User: The target is the Rho termination factor-like N-terminal domain-containing protein from Micromonospora.

Target sequence: MNGRDATADAVDRLATMASRAEGTAYLSPWPLRDLRELAAELGLRGVGALRKAELVERLVEHTIGYRLTSTALRRR

Starting antibody Fv, with heavy (HC) and light (LC) chains each numbered sequentially: VH: QITLKESGPTLVKPTQTLTLTCTFSGFSLSTTPGSDSWIRQPPGKALEWLASISWDDKKSYNPSLKSRLTVTKDTSKNQVVLTMTNMDPVDTATYYCARAVTPDEEYWGQGTLVTVSS VL: DIQMTQSPSSLSTSVGDRVTITCRASQDIDEWFAWYQQKPGKAPKLLIYDADNLKSGVASRFSGSGSGTDFTFTISSLQPEDVATYFCQQGYSDPTTFGQGTKLEIK

Here is the predicted structure of the unmutated complex.
């Protein structure tokens, strides 16, 4: 799967996940370049120098964590 | 020009608590994203990461030292502070602070030697 | 913890020679890998990030390669100012860890 295709699929797939643990397990095997590309696609700021564990945590929090604590979950 | 400077005691007795301060110049810690770290190097030995604190105040610690370490940020003083409890002679090292902004943009302080001795 | 093992531990060679230093990670770390230079009494200086990207302002005689577990650092033509200790670092998992260093000297 190419970087852009993997990124687009990842956004869709993360949108359906029920837990942070699921998101972490999904993203942890990703190559460095794909994780950084996903972060850029999602508009995360200040994450360019993060270590892998930190970057994955931010990606999961931005996608799944935000949704789990937001009323937006009830409409979608 | 961005600079970092470590400050604190250079001699500490066993069991005492070490407090080190990293003071940043040339930018505002409150408005500039980045990750700030404390790293030490015993004389003649490898670097050892101690703790990090990011611009969004998330903290991480070396698991082997976590019970002894606290890292905090004081944006009003443009400082990051490390506290390490129960110092021992094996903790004698040069202590550095470092800031990473992008993979290509990283800054280090000059380091400060802390000797732990009776 | 991921162990980073450098080879050789020290190296003495001549100005103009090609220098090669290797670092092996105890597990696959993809490209979450960096090379540093440290001169006596000074802080480490980042040379190579993400395994093969030369940091801005670093001389083009320095290069890095590798992915997974085996990484190589090269100086294409050794200069007198390159006398230093060189360290590798992994950022794949916490704690981030460093190699023991390779001390480079000139004959």
């Amino acid at each position: 799967m190419n970087g852009r295709d993997a990124t687009a699929d990842a956004v869709d797939r993360l949108a359906t996940m029920a837990s942070r643990a699921e998101g972490t397990a999904y993203l942890s095997p990703w190559p460095l370049r794909d994780l950084r590309e996903l972060a850029a696609e999602l508009g995360l700021r200040g994450v360019g120098a993060l270590r892998k564990a930190e970057l994955v945590e931010r990606l999961v929090e931005h996608t799944i964590g935000y949704r789990l604590t937001s009323t937006a979950l009830r409409r979608r | 020009q961005i600079t970092l400077k470590e400050s604190g005691p250079t001699l500490v007795k066993p069991t005492q608590t070490l407090t080190l301060t990293c003071t940043f110049s040339g930018f505002s810690l409150s408005t500039t994203p980045g990750s700030d770290s404390w790293i030490r190097q015993p004389p003649g030995k490898a670097l050892e990461w101690l703790a990090s604190i990011s611009w969004d105040d998330k903290k991480s610690y070396n698991p082997s030292l976590k019970s002894r370490l606290t890292v905090t940020k004081d944006t009003s003083k443009n400082q990051v502070v490390l506290t390490m409890t129960n110092m021992d002679p094996v903790d004698t090292a040069t202590y550095y602070c470092a800031r990473a902004v992008t993979p290509d943009e990283e800054y280090w302080g000059q380091g400060t030697l802390v000797t732990v001795s009776s | 913890d991921i162990q980073m093992t450098q080879s050789p531990s020290s190296l003495s060679t001549s100005v103009g020679d090609r220098v090669t230093i290797t670092c092996r990670a105890s597990q696959d770390i993809d490209e979450w890998f960096a090379w540093y230079q440290q001169k006596p009494g000074k802080a480490p200086k980042l040379l190579i990030y993400d395994a093969d990207n030369l940091k801005s302002g670093v001389a083009s005689r320095f290069s890095g390669s590798g992915s997974g577990t085996d990484f190589t650092f090269t100086i294409s033509s050794l200069q007198p100012e390159d006398v230093a200790t060189y360290f590798c670092q992994q950022g794949y998992s916490d704690p981030t860890t460093f190699g023991q260093g390779t001390k480079l000297e000139i004959k």

Model: Every structure and binding outcome here is a model output, not a measurement.

User: Would the HC S35R and HC T102D variant be preferred over the starting design?

Model: No, the starting design is predicted to bind far better. In CDR-H1, HC S35 grazes target L50 and E54, while HC T102 in CDR-H3 grazes target G48 and A49. With both positions charged, no reliable pose emerges, and those faint contacts do not explain why.

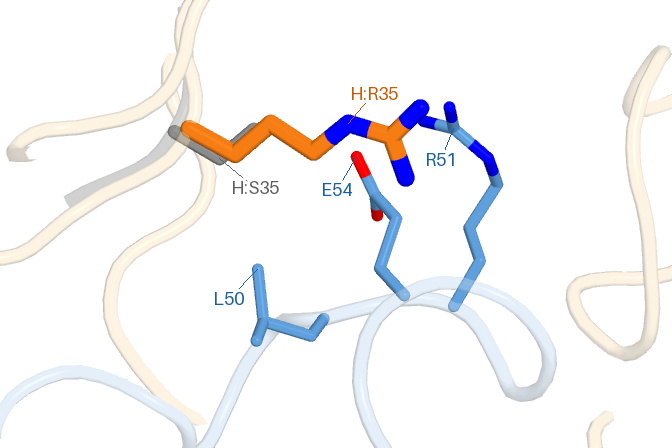
HC S35R overlaid on the starting pose, with the old side chain gray, the new one orange, and target L50, R51 and E54 blue. Here and below, any dashes link polar atoms that lie close in one sampled model; some don't hold up in repeat predictions, and the text doesn't count them.

User: Characterise the binding outcome of HC S54G with LC D94R.

Model: Predicted binding is severely impaired, with no dependable pose. HC S54 hydrogen-bonds to target R58, and LC D94 forms a salt bridge with target R51. Glycine removes the hydroxyl, and the new arginine probably repels the target's, so either could contribute.

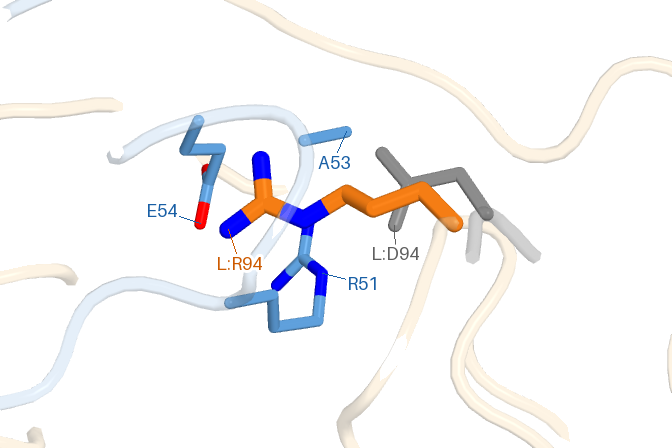
LC D94R overlaid on the starting pose, near target R51, A53 and E54.

User: Classify the effect of LC E31D with LC G91F on binding as increased, decreased, or unchanged.

Model: Sharply decreased, in the prediction. LC E31 pairs with target R33, and LC G91 shares a backbone hydrogen bond with target K52. The variant's placement is uncertain, but aspartate may fall short of the arginine, or the rigid phenyl ring may crowd CDR-L3.

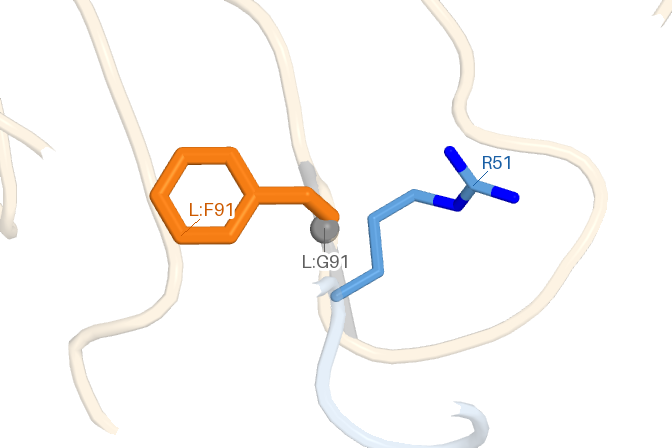
LC G91F overlaid on the starting pose, beside target R51.

User: Is LC D30V with LC W32D an improvement?

Model: No, it is predicted to be a large step backward, without a settled pose. In CDR-L1, LC D30 hydrogen-bonds to the backbone of target L32, and LC W32 rests against target L32, R51 and K52. Valine's side chain cannot accept that bond, and aspartate presumably cannot replace the broad indole surface.

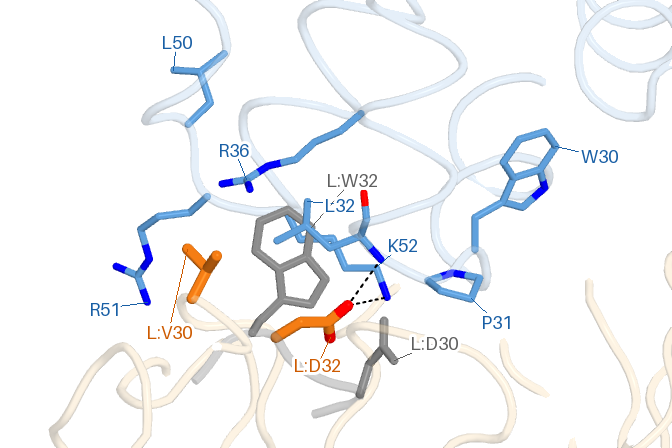
LC W32D and LC D30V, with target residues including P31, L32, R51 and K52.

User: Would HC S54G, HC W55Y and HC P103E together be preferred for engaging the target?

Model: No, the starting design is expected to bind far better. There, HC S54 bonds to target R58, HC W55 brushes target R45 and G46, and HC P103 lies against target R36 and G48. The variant cannot be placed reliably. Losing the hydroxyl or the proline's restraint on CDR-H3 may outweigh any attraction between glutamate and target R36.

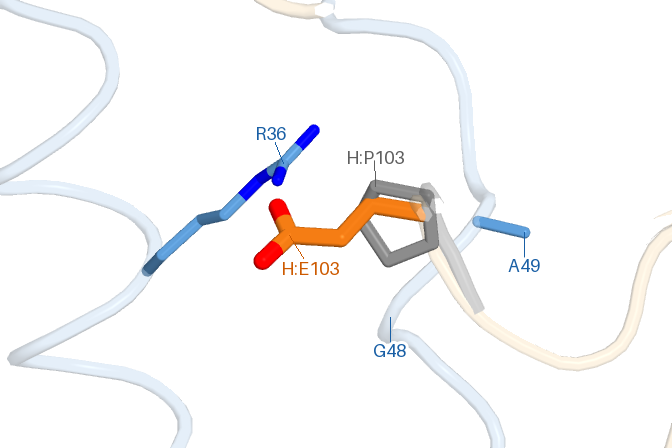
HC P103E overlaid on the starting pose, near target R36, G48 and A49.

User: Characterise the outcome of HC P103Q with LC T96W.

Model: Modelled binding is greatly impaired, and the geometry is unresolved. Flexible glutamine replaces the compact ring against target R36 and G48, while bulky tryptophan replaces the CDR-L3 threonine against target R51. Either could spoil a close fit.

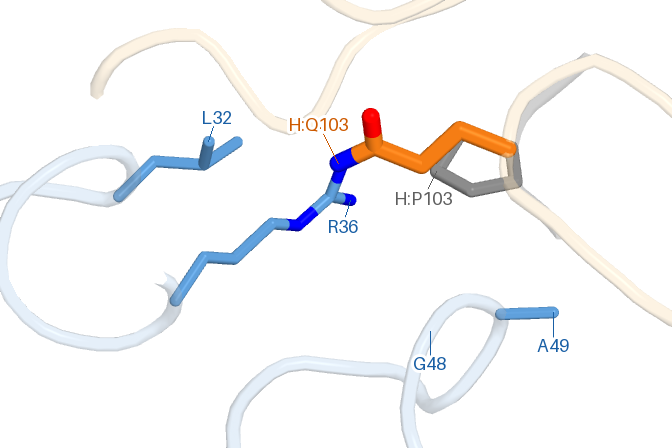
HC P103Q overlaid on the starting pose, near target L32, R36, G48 and A49.

User: Classify the combined effect of HC T102Y, LC D30I and LC W32Q.

Model: Predicted binding is strongly decreased, with no convincing pose. HC T102 has little contact to lose. The likelier costs are the hydrogen bond from LC D30 to target L32 and the aromatic packing of LC W32, although the substitutions cannot be separated.

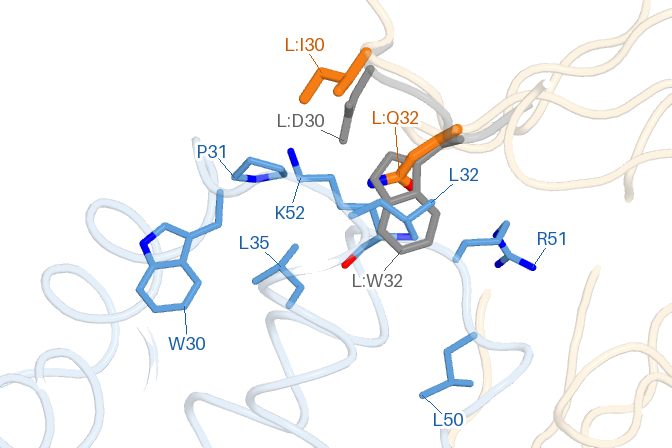
LC W32Q and LC D30I overlaid on the starting pose, near target P31, L32, R51 and K52.

User: Is the HC S35R, HC S54L and HC T102D variant an improvement?

Model: Yes, a large predicted improvement, and it becomes the current lead. HC R35 reaches further than serine, packing against target A49 and forming a salt bridge with target E54, despite the like charge of target R51 nearby. In CDR-H2, HC L54 trades the hydrogen bond to target R58 for hydrophobic contact with target L50. HC D102 only skims the target's G46 to G48 loop.

Elsewhere, HC K58 leaves target R58 to pair with target E57, LC D30 gains target P31, and LC W32 gains target L55. HC W49 and HC S52 lose their contacts with target R51. The other two substitutions fare badly without HC S54L, so leucine makes the difference in this combination, perhaps by seating the heavy chain where the arginine can pair.

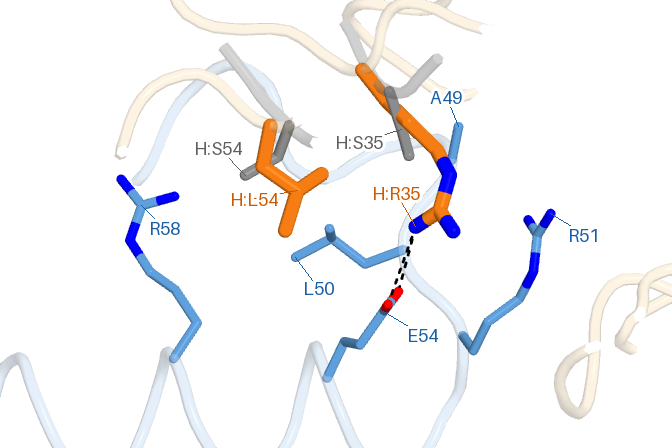
HC S35R and HC S54L, with target A49, L50, R51, E54 and R58.

User: Would HC R35S with LC T96V be preferred over the current lead?

Model: No, the current lead is predicted to bind far better, and the variant has no clear pose. Serine gives up the salt bridge to target E54, while valine keeps threonine's size beside target R51 but lacks its hydroxyl. The lost bridge seems the likelier cause, though it is not isolated.

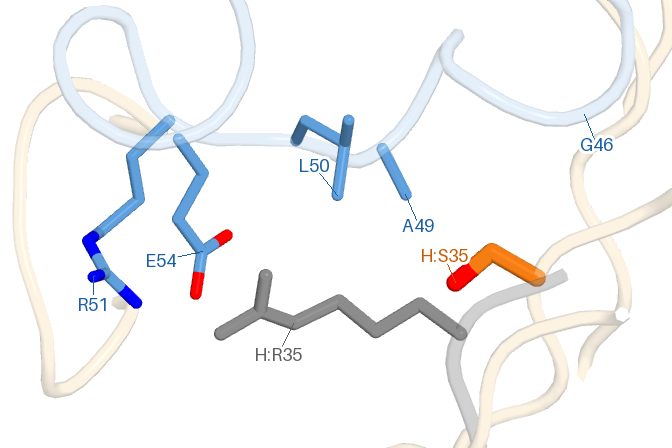
HC R35S, with target G46, A49, L50, R51 and E54.

User: Characterise the outcome of HC L54D, LC D52K and LC Y92F.

Model: Computed binding is severely impaired, leaving the pose in doubt. Aspartate brings charge to where HC L54 meets hydrophobic target L50, and lysine reverses the CDR-L2 charge paired with target R33. Both look more disruptive than removing the hydroxyl of LC Y92, which lies along target K52.

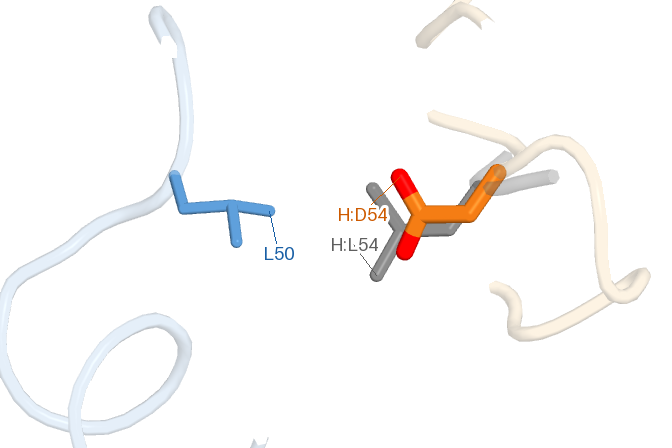
HC L54D overlaid on the current lead's pose, beside target L50.

User: Classify the effect of LC D52N with LC G91D.

Model: Essentially unchanged in the prediction, so the current lead stays. Neutral LC N52 loses the salt bridge to target R33. LC D91 packs against target R51, which glycine only grazes, while LC D94 loses its packing there. The gain and losses may cancel, or each may matter little.

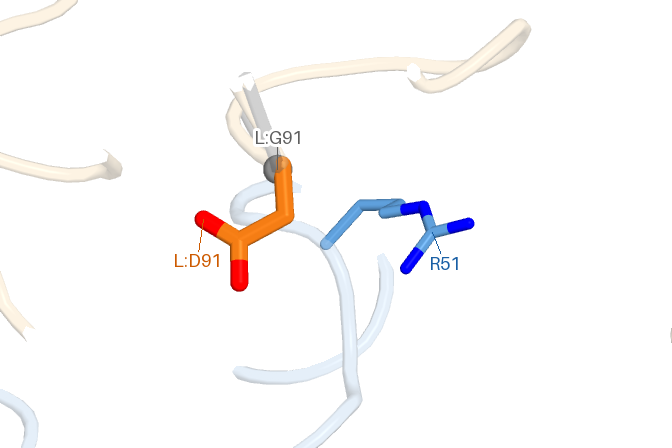
LC G91D beside target R51.

User: Is LC D52M with LC Y92P an improvement over the current lead?

Model: No, it is a major predicted setback, with no trustworthy pose. LC Y92 holds target K52 through packing and a backbone hydrogen bond, and proline could disturb both. Methionine forfeits the bridge to target R33, but the LC D52N variant tolerates that loss, which points toward the proline.

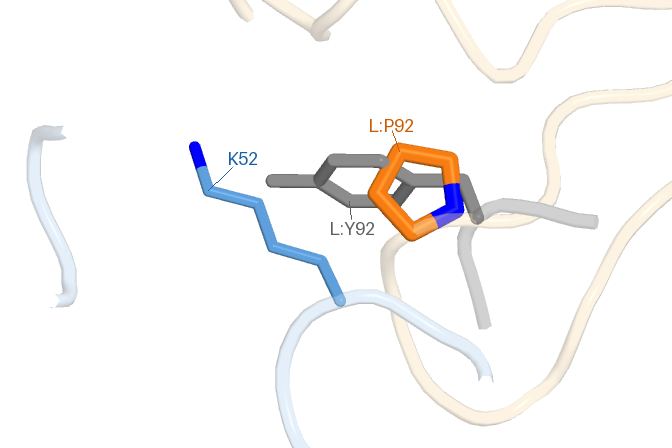
LC Y92P beside target K52.

User: Would HC A100L with LC D30Y be preferred?

Model: No, the current lead is modelled to bind far better. HC L100 turns a glancing contact with target A49 into packing. However, LC Y30 merely brushes target K52, abandoning aspartate's contacts with target P31 and L32, and LC E31 loses its bridge to target R33. The CDR-L1 losses apparently dominate.

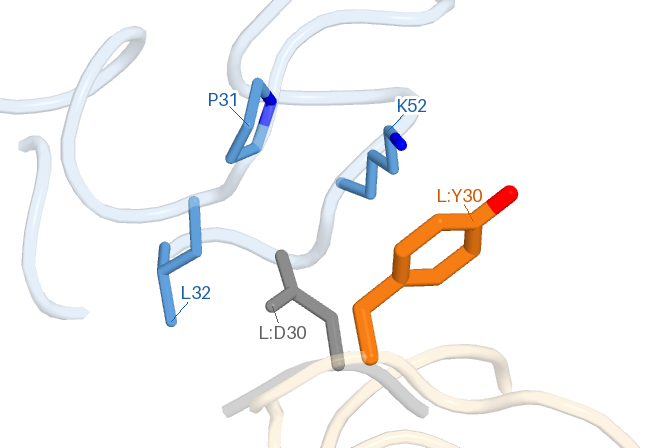
LC D30Y, with target P31, L32 and K52.

User: Characterise the outcome of HC K58H, HC S60R and LC W32D.

Model: Predicted binding is heavily impaired, and no firm pose emerges. Mostly neutral histidine is unlikely to keep lysine's bridge to target E57, and arginine adds bulk where HC S60 has no steady contact. Aspartate removes the indole covering target L32, R51, K52 and L55. Every variant replacing LC W32 fares badly, though always alongside other substitutions.

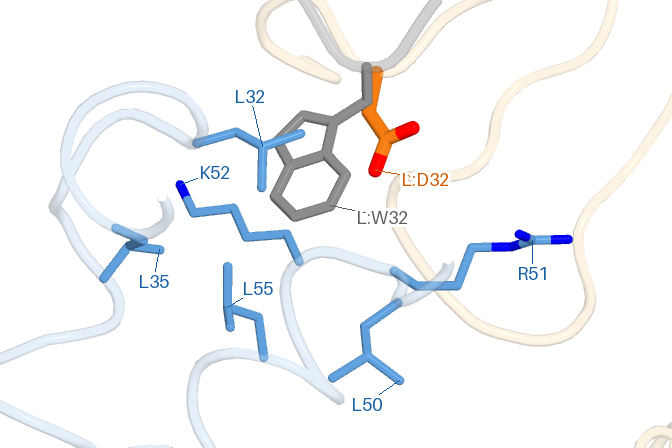
LC W32D, with target L32, L35, L50, R51, K52 and L55.

User: Classify the effect of HC P33Y, HC V101Q and LC D30G.

Model: Expected binding is greatly decreased, with an uncertain pose. HC P33 and HC V101 only skim the target loop around G46, where larger side chains may not fit. LC D30G removes the carboxylate bonded to the backbone of target L32, another plausible cost.

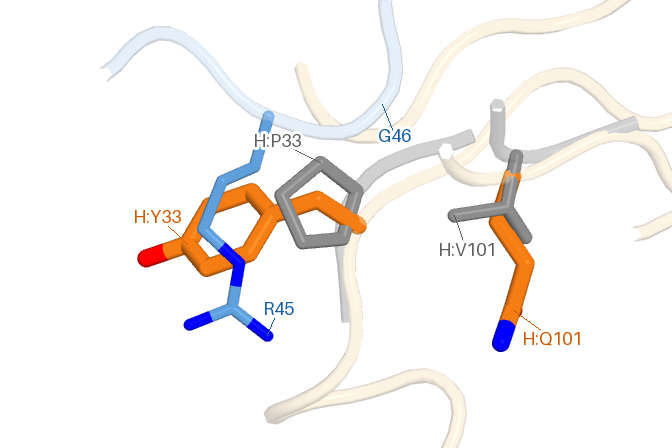
HC P33Y and HC V101Q overlaid on the current lead's pose, near target R45 and G46.

User: Is HC W55D with LC G91L an improvement?

Model: Yes, a predicted improvement, and both substitutions join the current lead. HC W55 leans against target R58, whereas HC D55 forms a salt bridge with it, alongside HC D56. Like glycine, LC L91 only grazes target R51 and K52. HC P33 gains packing against target G46, and HC R35 against target R51, where LC D94 loses it. The new charge pair is a plausible explanation, but neither substitution appears alone.

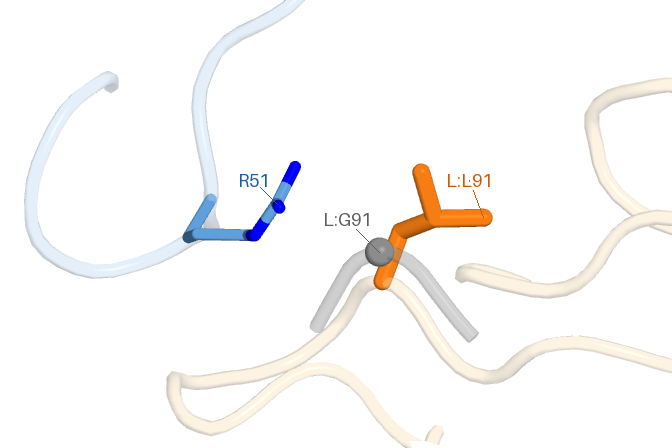
LC G91L beside target R51.

User: Would LC S93N with LC T96R be preferred over the current lead?

Model: No, the current lead is predicted to bind better. LC N93 hydrogen-bonds to target R51, which serine hardly reaches. LC R96 exchanges packing against target R51 for a hydrogen bond to the backbone of target A49 and a bridge to target E54. The heavy chain gains contacts with target V47 and A49, while HC R35 loses contact with target R51. These contacts do not readily explain the decline.

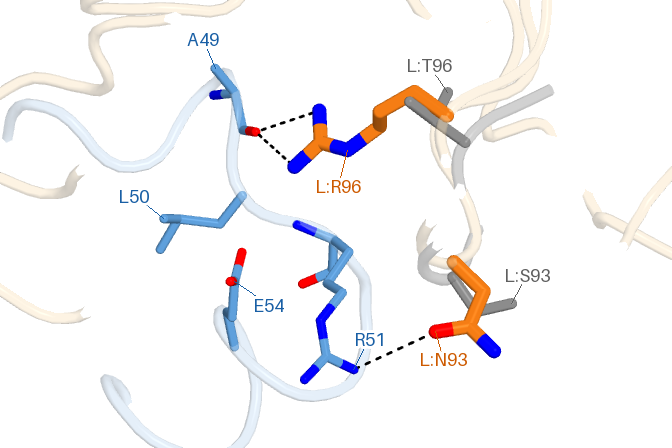
LC T96R and LC S93N, with target A49, L50, R51 and E54.

User: Which design ranks best overall?

Model: The one carrying HC S35R, HC S54L, HC W55D, HC T102D and LC G91L. It is predicted to bind far better than the starting design, with a confidently modelled interface.

Its sequence: VH: QITLKESGPTLVKPTQTLTLTCTFSGFSLSTTPGRDSWIRQPPGKALEWLASILDDDKKSYNPSLKSRLTVTKDTSKNQVVLTMTNMDPVDTATYYCARAVDPDEEYWGQGTLVTVSS VL: DIQMTQSPSSLSTSVGDRVTITCRASQDIDEWFAWYQQKPGKAPKLLIYDADNLKSGVASRFSGSGSGTDFTFTISSLQPEDVATYFCQQLYSDPTTFGQGTKLEIK

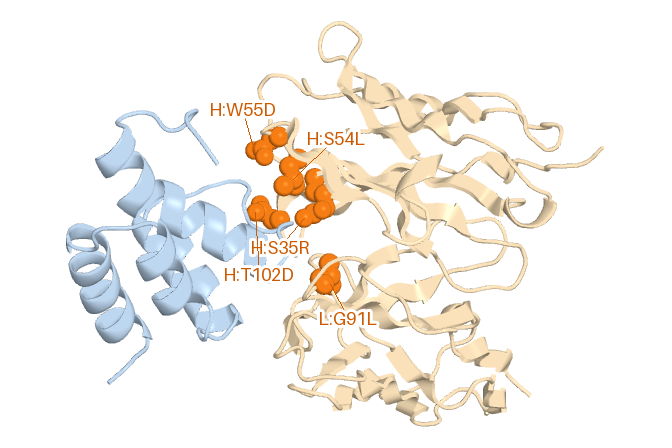
The whole final complex, with the target pale blue, the binder pale orange, and side chains differing from the start as orange spheres.

User: What does this target want from a binder?

Model: The predictions favor acidic side chains facing its arginines: HC D55 and HC D56 for target R58, LC E31 for target R33, LC D50 for target R36, and LC D94 for target R51. The additional bridge from LC D52 seems more dispensable. Long basic side chains suit the target's acidic pair, with HC R35 meeting target E54 and HC K58 meeting target E57. HC R35 is favored only in company with hydrophobic HC L54 against target L50.

They also favor keeping aromatic LC W32 across target L32, R51, K52 and L55, aromatic LC Y92 along target K52, and the hydrogen-bond acceptor LC D30 at the backbone of target L32. Compact HC P103 and LC T96 complete the packing.

They disfavor reversing paired charges, placing charge against target L50, stripping CDR-L1 of its contacts, and introducing proline at LC 92 or bulky residues at LC 96. Because the substitutions come in groups, these preferences are inferences about individual positions.